Designing a nanobody against a Lysinibacillus head decoration protein

The target is the head decoration protein from Lysinibacillus, possibly just one domain of it: MKLNEQVGSYEPNNLVYDTAFPIQAGSAKLKGGQGLLLQGTIIGKNSEGEYLVASSTATTPIIADVILADDVDTGSEPGKSVFAETYISGSFNSDALLTDGTDKVSVHYDVLRTKGIYLKASI

The starting nanobody, numbered sequentially rather than by an antibody scheme: EVQLVESGGGLVQPGRSLTLSCAASGSTSSNFLDGWYRQAPGKQRELVAAIQGNIRRYADSVKGRFTISRDNAKNSIYLQMNSLRPEDTALYYCARTYYGEGPQLYWGQGTQVTVSS

Backbone model:
């Protein structure tokens, strides 16, 4: 049996890094009209309690809060918000996380760590 | 303003291949969520494939047959469609989502793909 063939093999698309820290799930009301959001997107609340993609560069920044647990189509109509499952704690592969298209994932490390969400690099 | 223009559709026989292209105007980034959707007559628009950074997603019905890719230098998104089947017949749309100051979702006008003998 050749166990060495698996050493160094890594699946960078796996969202959950390991279970050394408990994974806890939650729910978030996603603001409608954001289009498709993929599993692993870093999201945070706006002032009205609806979730948007986290963004450090927006005029009103959206502070990272939780990780989207599933792919969700929020549609094109802002008034049609969608509830989605989230991960509120756990250890996650930073290579599988997604941002607002401008932020690097590392921008959100410290805020997420204070919430019990730990980002680990895969190779 | 961002515009998306699809091309590469046409009539093909079952089992053949086709490549769709989507030229985007405006700024480029490997981190935009770009996608291909399709709508058959009488059906709802459905996701076919999406790409964001290093992450690719495929509908179960096309997994293993279709491949999405992006060329940031050309600001272009591609869908390689292999082993085409009659049920792949649809109007195919390219879409791009920007998330900054509130999400902005942009759609192309679509390119028709017809798979029949």
């Amino acid at each position: 049996m050749k166990l060495n063939e698996q050493v160094g093999s890594y699946e960078p698309n796996n969202l959950v890094y390991d279970t050394a820290f408990p994974i806890q799930a939650g729910s978030a009301k996603l603001k409608g009209g954001q289009g498709l959001l993929l599993q692993g997107t870093i999201i945070g609340k706006n002032s009205e309690g609806e979730y948007l993609v986290a963004s450090s560069t927006a005029t009103t920044p959206i502070i990272a809060d939780v990780i989207l647990a599933d792919d969700v189509d929020t549609g094109s109509e802002p008034g049609k918000s969608v509830f989605a499952e989230t991960y509120i704690s756990g250890s996650f592969n930073s290579d599988a996380l997604l941002t607002d298209g401008t932020d690097k994932v590392s921008v959100h490390y410290d805020v997420l760590r204070t919430k019990g969400i730990y980002l680990k690099a895969s190779i | 303003e961002v515009q998306l223009v699809e091309s590469g559709g046409g009539l093909v026989q079952p089992g053949r291949s086709l490549t769709l292209s989507c030229a985007a105007s405006g700024s480029t980034s490997s981190n935009f969520l770009d996608g291909w959707y399709r709508q058959a007559p009488g059906k709802q628009r459905e996701l076919v494939a999406a790409i964001q950074g290093n992450i690719r997603r495929y509908a179960d019905s096309v997994k293993g047959r279709f491949t999405i890719s992006r060329d940031n230098a050309k600001n272009s998104i591609y869908l390689q469609m292999n082993s085409l089947r009659p049920e792949d017949t649809a109007l195919y749309y390219c879409a791009r989502t920007y998330y900054g100051e509130g999400p902005q979702l942009y759609w192309g006008q679509g390119t028709q793909v017809t798979v029949s003998s």

Every structure and outcome here is a computed prediction, and none has been measured at the bench.

Round 1 makes the change Arg57→Tyr in the binder's CDR2, and predicted binding is much weaker. The arginine lies against target Leu38 and forms a salt bridge with target Asp71. Tyrosine cannot supply that charge, a plausible cause, but the variant has no reliable pose to inspect. The starting design remains the baseline.

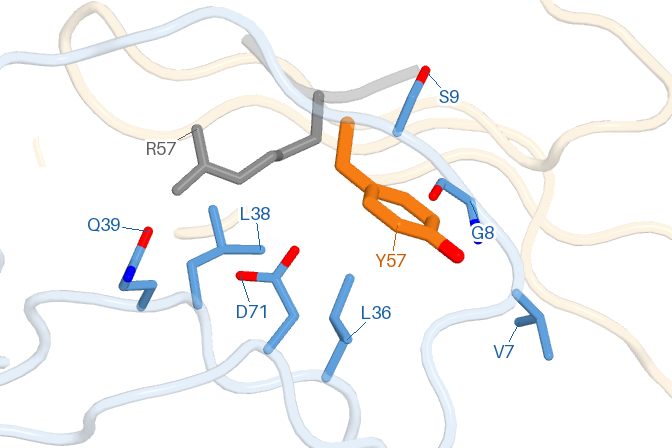
Arg57→Tyr near target Leu38, Gln39 and Asp71, with the old side chain gray, the new one orange and target residues blue. In every panel, a dashed line is a polar contact in that particular model; only those that persist from model to model count as bonds in the text.

Round 2 tries Arg57→Leu, which is predicted to be strongly deleterious. Again the nanobody cannot be placed with confidence. Leucine could in principle pair with target Leu38 but offers nothing to Asp71, so hydrophobicity alone seems insufficient here. Arg57 stays.

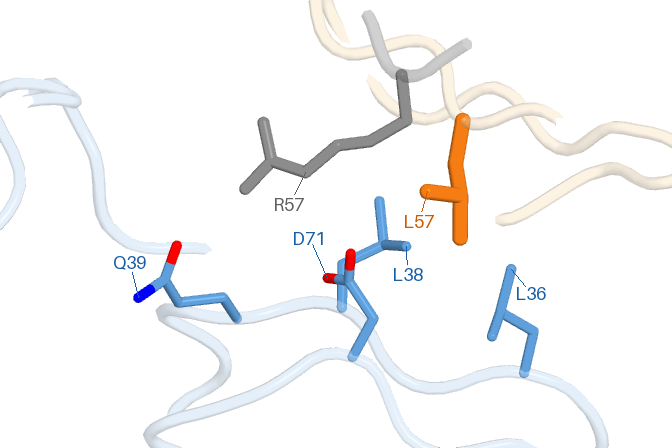
Arg57→Leu beside target Leu36, Leu38, Gln39 and Asp71.

In round 3, Asn54→Gln in CDR2 is predicted to be neutral. The pose shifts, but neither amide makes a consistent contact with the target, so the extra methylene has no evident use. The baseline is unchanged.

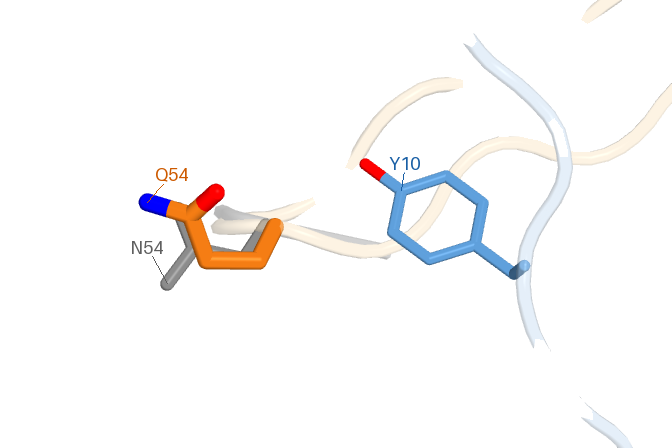
Asn54→Gln, shown with target Tyr10.

Round 4 brings Pro103→Ser in CDR3, and predicted binding is stronger. Both residues rest against target Gln34, so the contacts do not explain the gain, although releasing proline's backbone constraint might let the loop settle better. Ser103 enters the baseline.

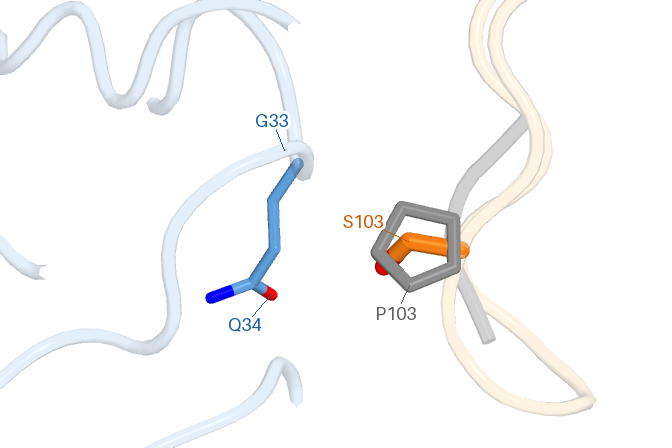
Pro103→Ser next to target Gly33 and Gln34.

Round 5, Tyr99→Trp in CDR3, is computed to be highly favorable. The tyrosine sits against target Leu37, Val53 and Asp100 and hydrogen bonds to the backbone of target Leu36. Tryptophan keeps the same packing partners, bonds to the backbone of target Gln34 instead, and adds a backbone-to-backbone hydrogen bond with target Asp100. The larger ring probably fills this partly hydrophobic site better while still offering a donor. Trp99 is carried forward.

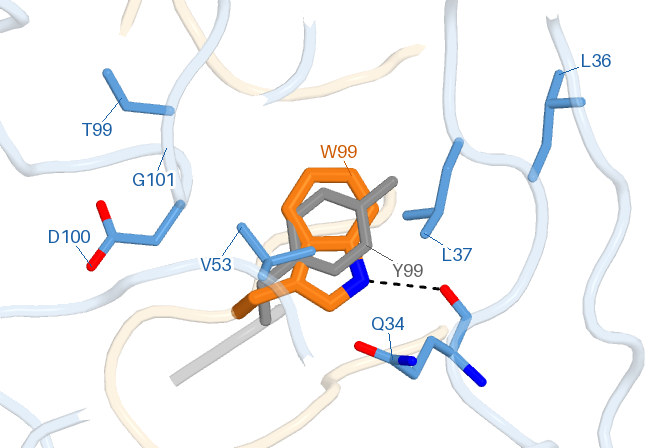
Tyr99→Trp among target Gln34, Leu36, Leu37, Val53 and Asp100.

Round 6 returns to CDR2 with Arg57→Ser, and predicted binding is far weaker. Serine still hydrogen bonds to target Asp71, but the salt bridge and the contact with target Leu38 are gone, and binder Phe32 comes away from target Gly101. A short, neutral donor apparently cannot stand in for a long, charged one, and the baseline keeps its arginine.

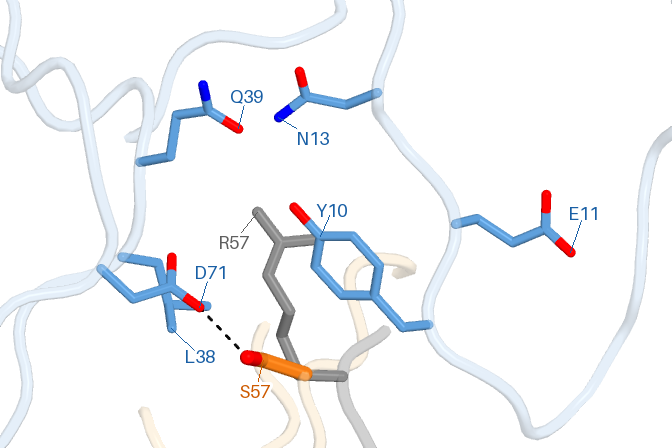
Arg57→Ser with target Asn13, Leu38, Gln39 and Asp71.

Round 7 combines Asn31→Glu in CDR1 with Tyr98→Leu in CDR3, and the pair is computed to be very unfavorable. Glu31 touches target Gly101 as the asparagine does. Leu98 gives up the tyrosine's glancing contact with target Asp100 and Gly101, and binder Trp99 loses its backbone bond to that aspartate. Either change could be responsible, and neither is kept.

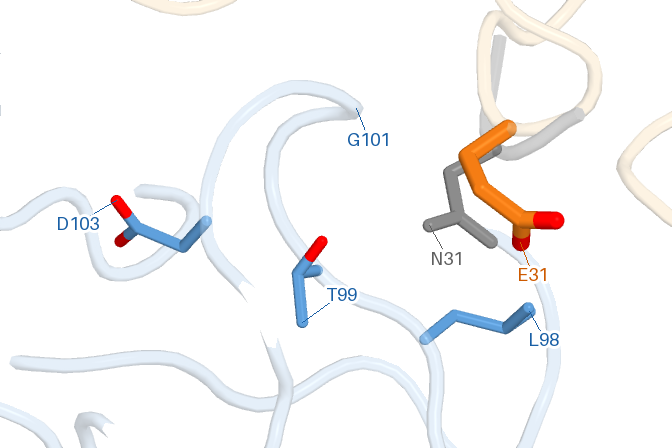
Asn31→Glu near target Leu98, Thr99, Gly101 and Asp103.

In round 8, Arg56→Tyr in CDR2 is predicted to be strongly deleterious. The arginine only grazes target Glu11, and tyrosine finds no steady partner. Elsewhere, binder Ile55 and Leu105 gain contacts with target Leu38 and Ser76, respectively, while binder Leu47 and Arg57 lose theirs with target Leu36 and Leu38. The backbone bond from binder Trp99 to target Asp100 also goes. Arg56, which is retained, may act indirectly through charge or loop shape.

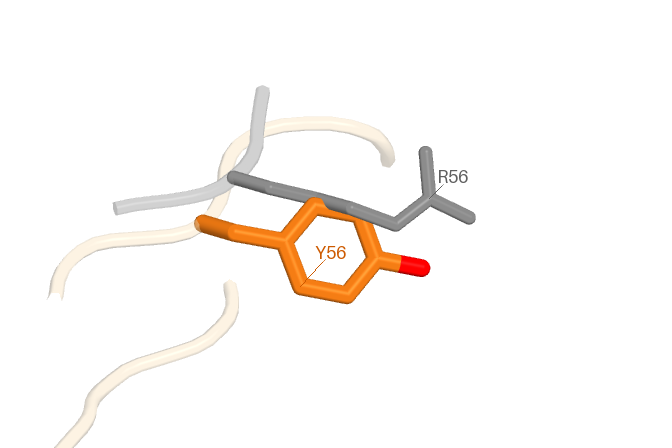
Arg56→Tyr, with no target residue close enough to draw.

Round 9 makes Leu33→Met in CDR1, and predicted binding is much weaker. Methionine meets the same target residues, Leu36 and Leu38. However, binder Ser29 and Phe32 both lose hold of target Gly101, and binder Trp99 loses its backbone bond to target Asp100. Perhaps the branched leucine sets a spacing that the longer, more flexible chain disturbs. Leu33 stays.

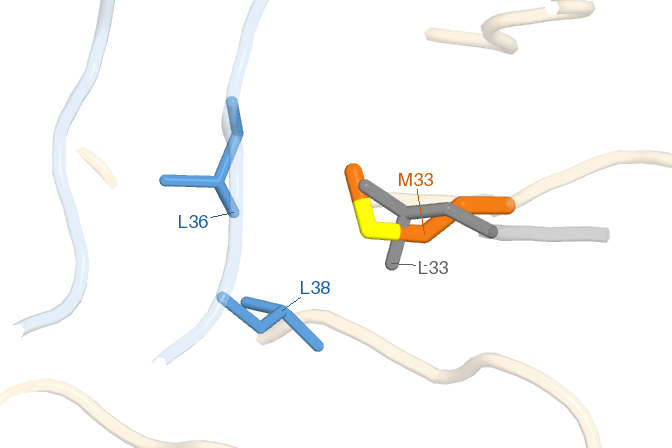
Leu33→Met against target Leu36 and Leu38.

Round 10 pairs Ser103→Thr with Leu105→Phe, both in CDR3, and together they are predicted to be beneficial. The old residues only brush the target around Gly33 and Gln34. Now Thr103 sits against target Gln34, and the Phe105 ring covers target Gln34, Gly35 and Ser76. Binder Asn31 gains a hydrogen bond to the backbone of target Thr99, while binder Leu47 leaves target Leu36. Fuller coverage of these loops is a likely explanation, though the credit cannot be divided. Both changes join the baseline.

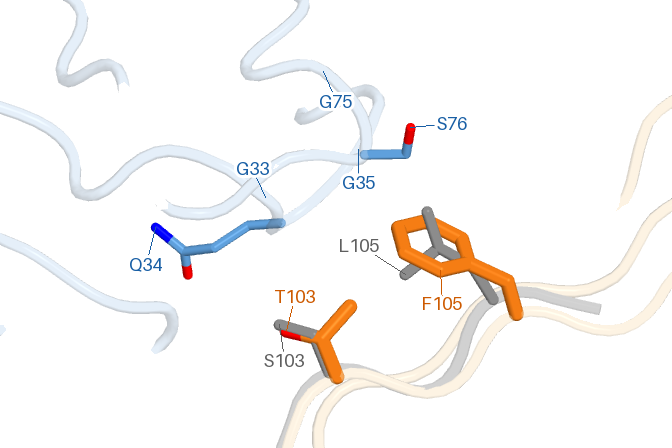
Ser103→Thr and Leu105→Phe with target Gly33, Gln34, Gly35, Gly75 and Ser76.

With Asn31→Tyr in round 11, predicted binding is about the same. The CDR1 asparagine hydrogen bonds to both the backbone and side chain of target Thr99 and touches target Gly101. Tyrosine keeps the Gly101 contact and reaches target Leu98 and Val105, apparently trading hydrogen bonds for hydrophobic contact of similar worth. The baseline retains Asn31.

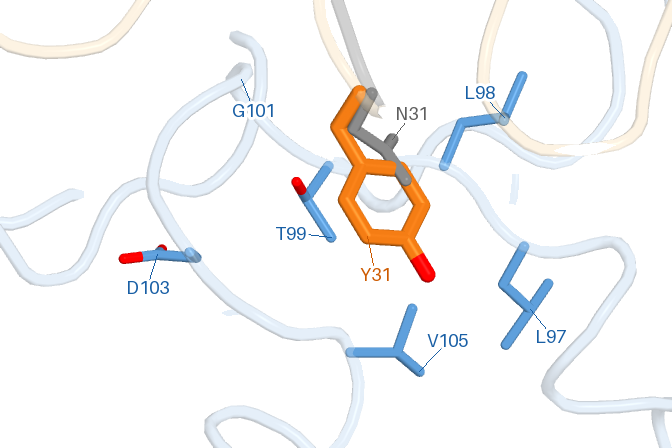
Asn31→Tyr among target Leu98, Thr99, Gly101 and Val105.

Round 12, Thr103→Leu in CDR3, is computed to be neutral. Either side chain leans on target Gln34. The backbone of binder Glu101 gains a hydrogen bond to target Thr57, while binder Asn31 loses its bond to the target Thr99 backbone and binder Phe105 leaves target Ser76. The hydroxyl at position 103 seems dispensable, but the change is not adopted.

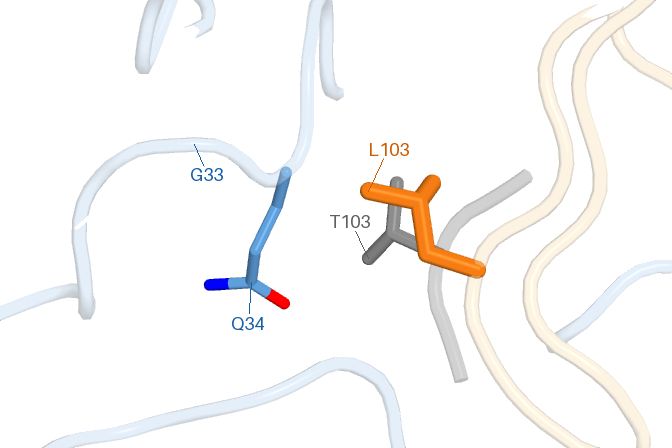
Thr103→Leu next to target Gly33 and Gln34.

Round 13 introduces Gly53→Ser and Asn54→Thr in CDR2, leaving predicted binding essentially unchanged. Gly53 skims target Leu98, and serine adds only a faint touch on target Asp95. In this baseline Asn54 hydrogen bonds to the backbone of that aspartate, and threonine does likewise. With little altered at the interface, the baseline stands.

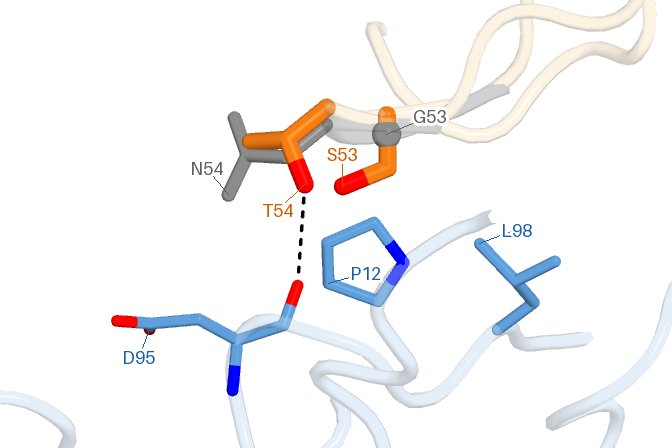
Gly53→Ser and Asn54→Thr near target Pro12, Asp95 and Leu98.

Round 14 joins Phe32→Tyr in CDR1 to Arg57→Glu in CDR2, a combination predicted to be strongly deleterious. In the baseline, Phe32 lies on target Gly101 and Arg57 engages target Leu38 and Asp71, whereas the variant has no trustworthy pose. Repulsion between glutamate and Asp71 would fit the other replacements of Arg57, but Tyr32 may contribute too. Both are dropped.

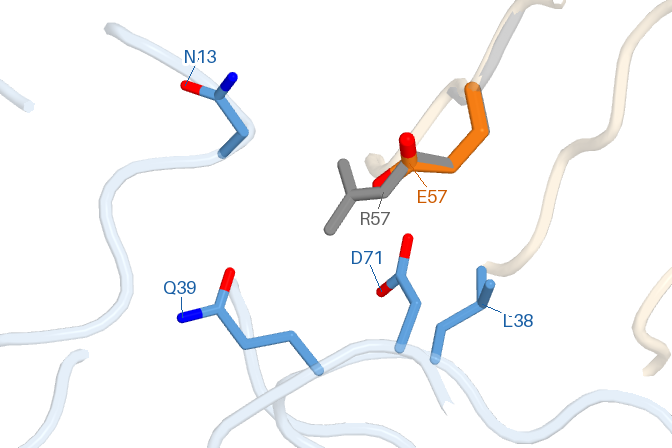
Arg57→Glu, with the variant laid onto the earlier design's pose, near target Leu38, Gln39 and Asp71.

In round 15, Trp99→Leu in CDR3 makes predicted binding far weaker. Leucine still touches target Leu37 and Asp100, but misses Val53 and makes neither of tryptophan's hydrogen bonds. Binder Asn31 and Asn54 lose their bonds to the target backbone, and binder Phe32 leaves target Gly101. New contacts from binder Leu47 to target Leu36 and binder Arg57 to target Gln39 do not compensate. This site seems to need more than a modest hydrophobic group, and Trp99 stays.

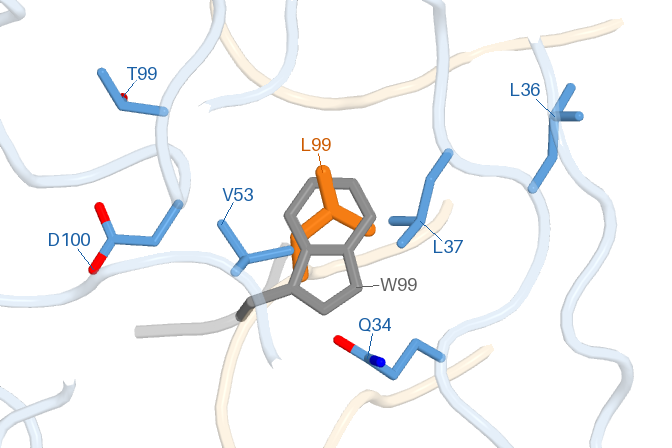
Trp99→Leu among target Gln34, Leu37, Val53 and Asp100.

Round 16 tries Trp99→Gln, which is computed to be very unfavorable. Glutamine touches target Leu37 and bonds to the backbone of target Leu36, like the original tyrosine. It lacks the ring's contacts with target Val53 and Asp100, and neighboring binder Gly100 loses its backbone bond to that aspartate. A donor without a broad ring appears inadequate too, so the baseline holds.

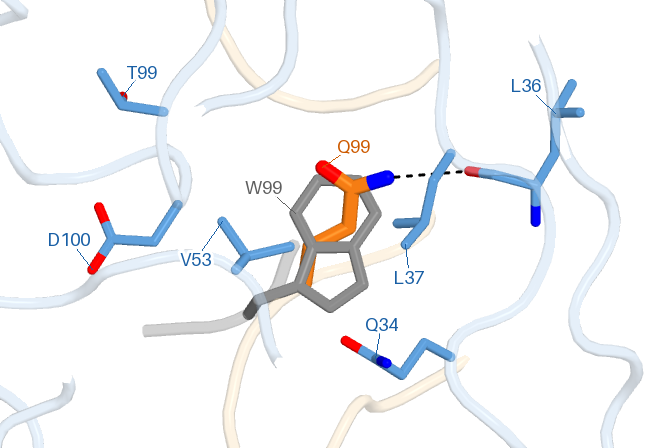
Trp99→Gln with target Leu36, Leu37, Val53 and Asp100.

Round 17 combines Asn31→Asp in CDR1 with Asn54→Gly in CDR2, and the result is predicted to be neutral. Asp31 keeps the contact with target Gly101 but not the bonds to target Thr99, Gly54 lets go of target Asp95, and binder Phe105 slips off target Ser76. That these losses cost so little suggests they are secondary interactions. Neither change is carried forward.

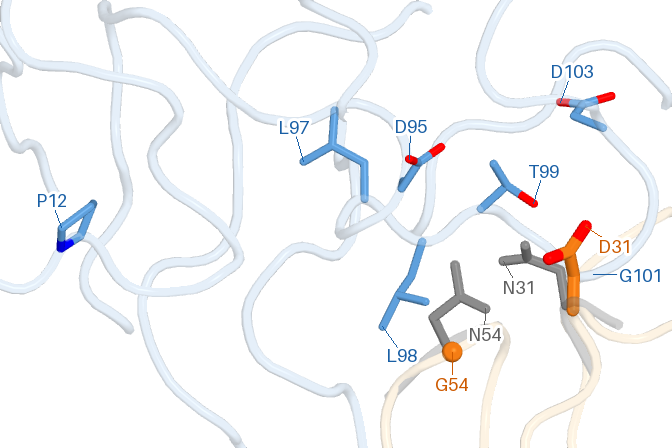
Asn31→Asp and Asn54→Gly near target Asp95, Leu98, Thr99 and Gly101.

Round 18 makes Asn31→Leu in CDR1 and Gln52→Val in CDR2, and predicted binding is much weaker. Both original amides hydrogen bond to the backbone of target Thr99, and Gln52 also lies against target Leu98. Neither new side chain can make such a bond, and no dependable pose emerges. The earlier tolerance at position 31 casts suspicion on Val52, but neither change is tested alone. The baseline keeps both amides.

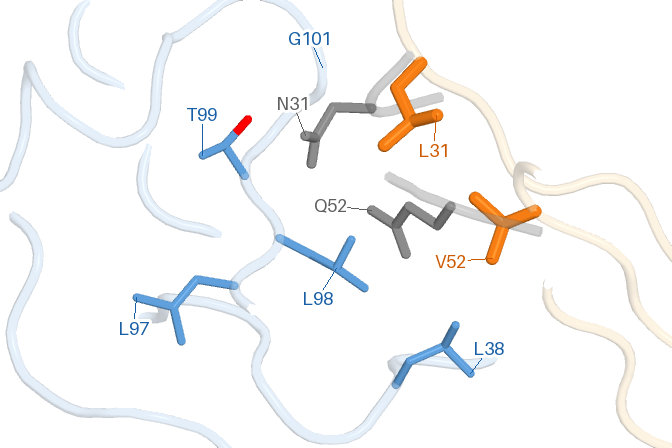
Asn31→Leu and Gln52→Val with target Leu38, Leu98, Thr99 and Gly101.

In round 19, Phe32→Trp in CDR1 with Gly100→Glu in CDR3 is computed to be highly unfavorable. Trp32 exchanges the contact with target Gly101 for a slight touch on target Asp100, and Glu100 loses glycine's backbone bond to that aspartate. The pose shifts, and binder Ser29, Asn31 and Asn54 lose their bonds to the target backbone, while binder Leu47, Gln52 and Thr97 pick up target Leu36, Leu38 and Gln34, respectively. Added bulk at either position, or an acid near target Asp100, could be the cause. The pair is discarded.

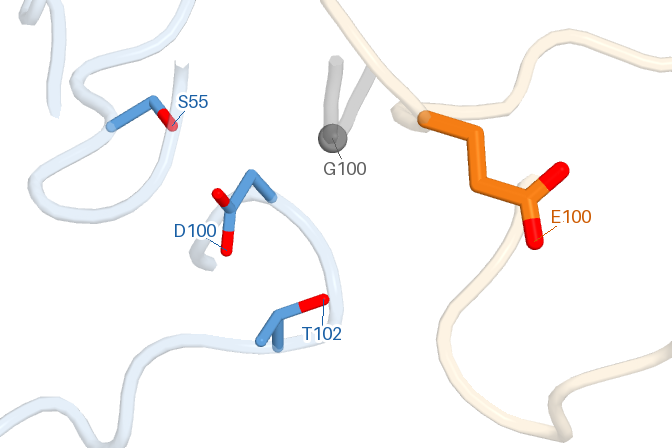
Gly100→Glu near target Ser55, Asp100 and Thr102.

The best design is the one from round 10. It differs from the start by Tyr99→Trp, Pro103→Thr (by way of serine) and Leu105→Phe, and has much stronger predicted binding and a confidently modelled interface.

Its sequence is: EVQLVESGGGLVQPGRSLTLSCAASGSTSSNFLDGWYRQAPGKQRELVAAIQGNIRRYADSVKGRFTISRDNAKNSIYLQMNSLRPEDTALYYCARTYWGEGTQFYWGQGTQVTVSS

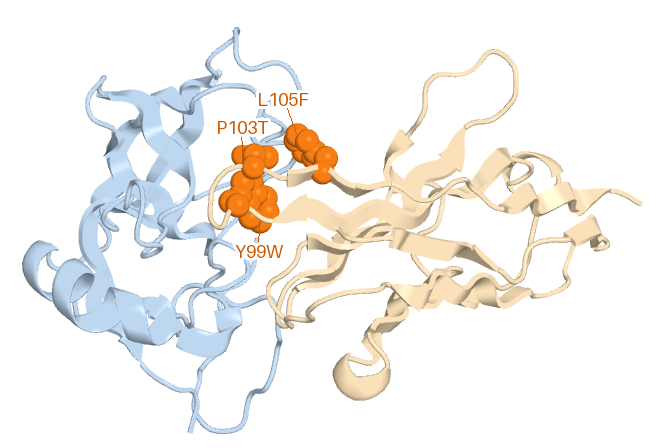
The whole final complex, with the target pale blue, the binder pale orange and the side chains that differ from the start as orange spheres.

The predictions favor a binder with two anchors on this largely loop-built surface. One is arginine at position 57, long enough to lie along target Leu38 and charged to pair with target Asp71. The other is tryptophan at 99, spreading over target Leu37, Val53 and Asp100 while bonding to the target backbone. Around them, the predictions favor leucine at 33 against target Leu36 and Leu38, and arginine over tyrosine at 56 despite its scant contact. Phenylalanine at 105, together with threonine or leucine at 103, suits the surface around target Gln34.

Binder Phe32, Gln52, Tyr98 and Gly100, near the target loop from Leu98 to Gly101, are safest kept, though the evidence comes only from paired changes. Binder positions 31, 53 and 54 accept some alternatives without predicted gain. The things to avoid are removing or reversing the charge at 57, shrinking the side chain at 99, restoring proline at 103, and assuming that a mild swap such as Leu33→Met is harmless because its own contacts survive.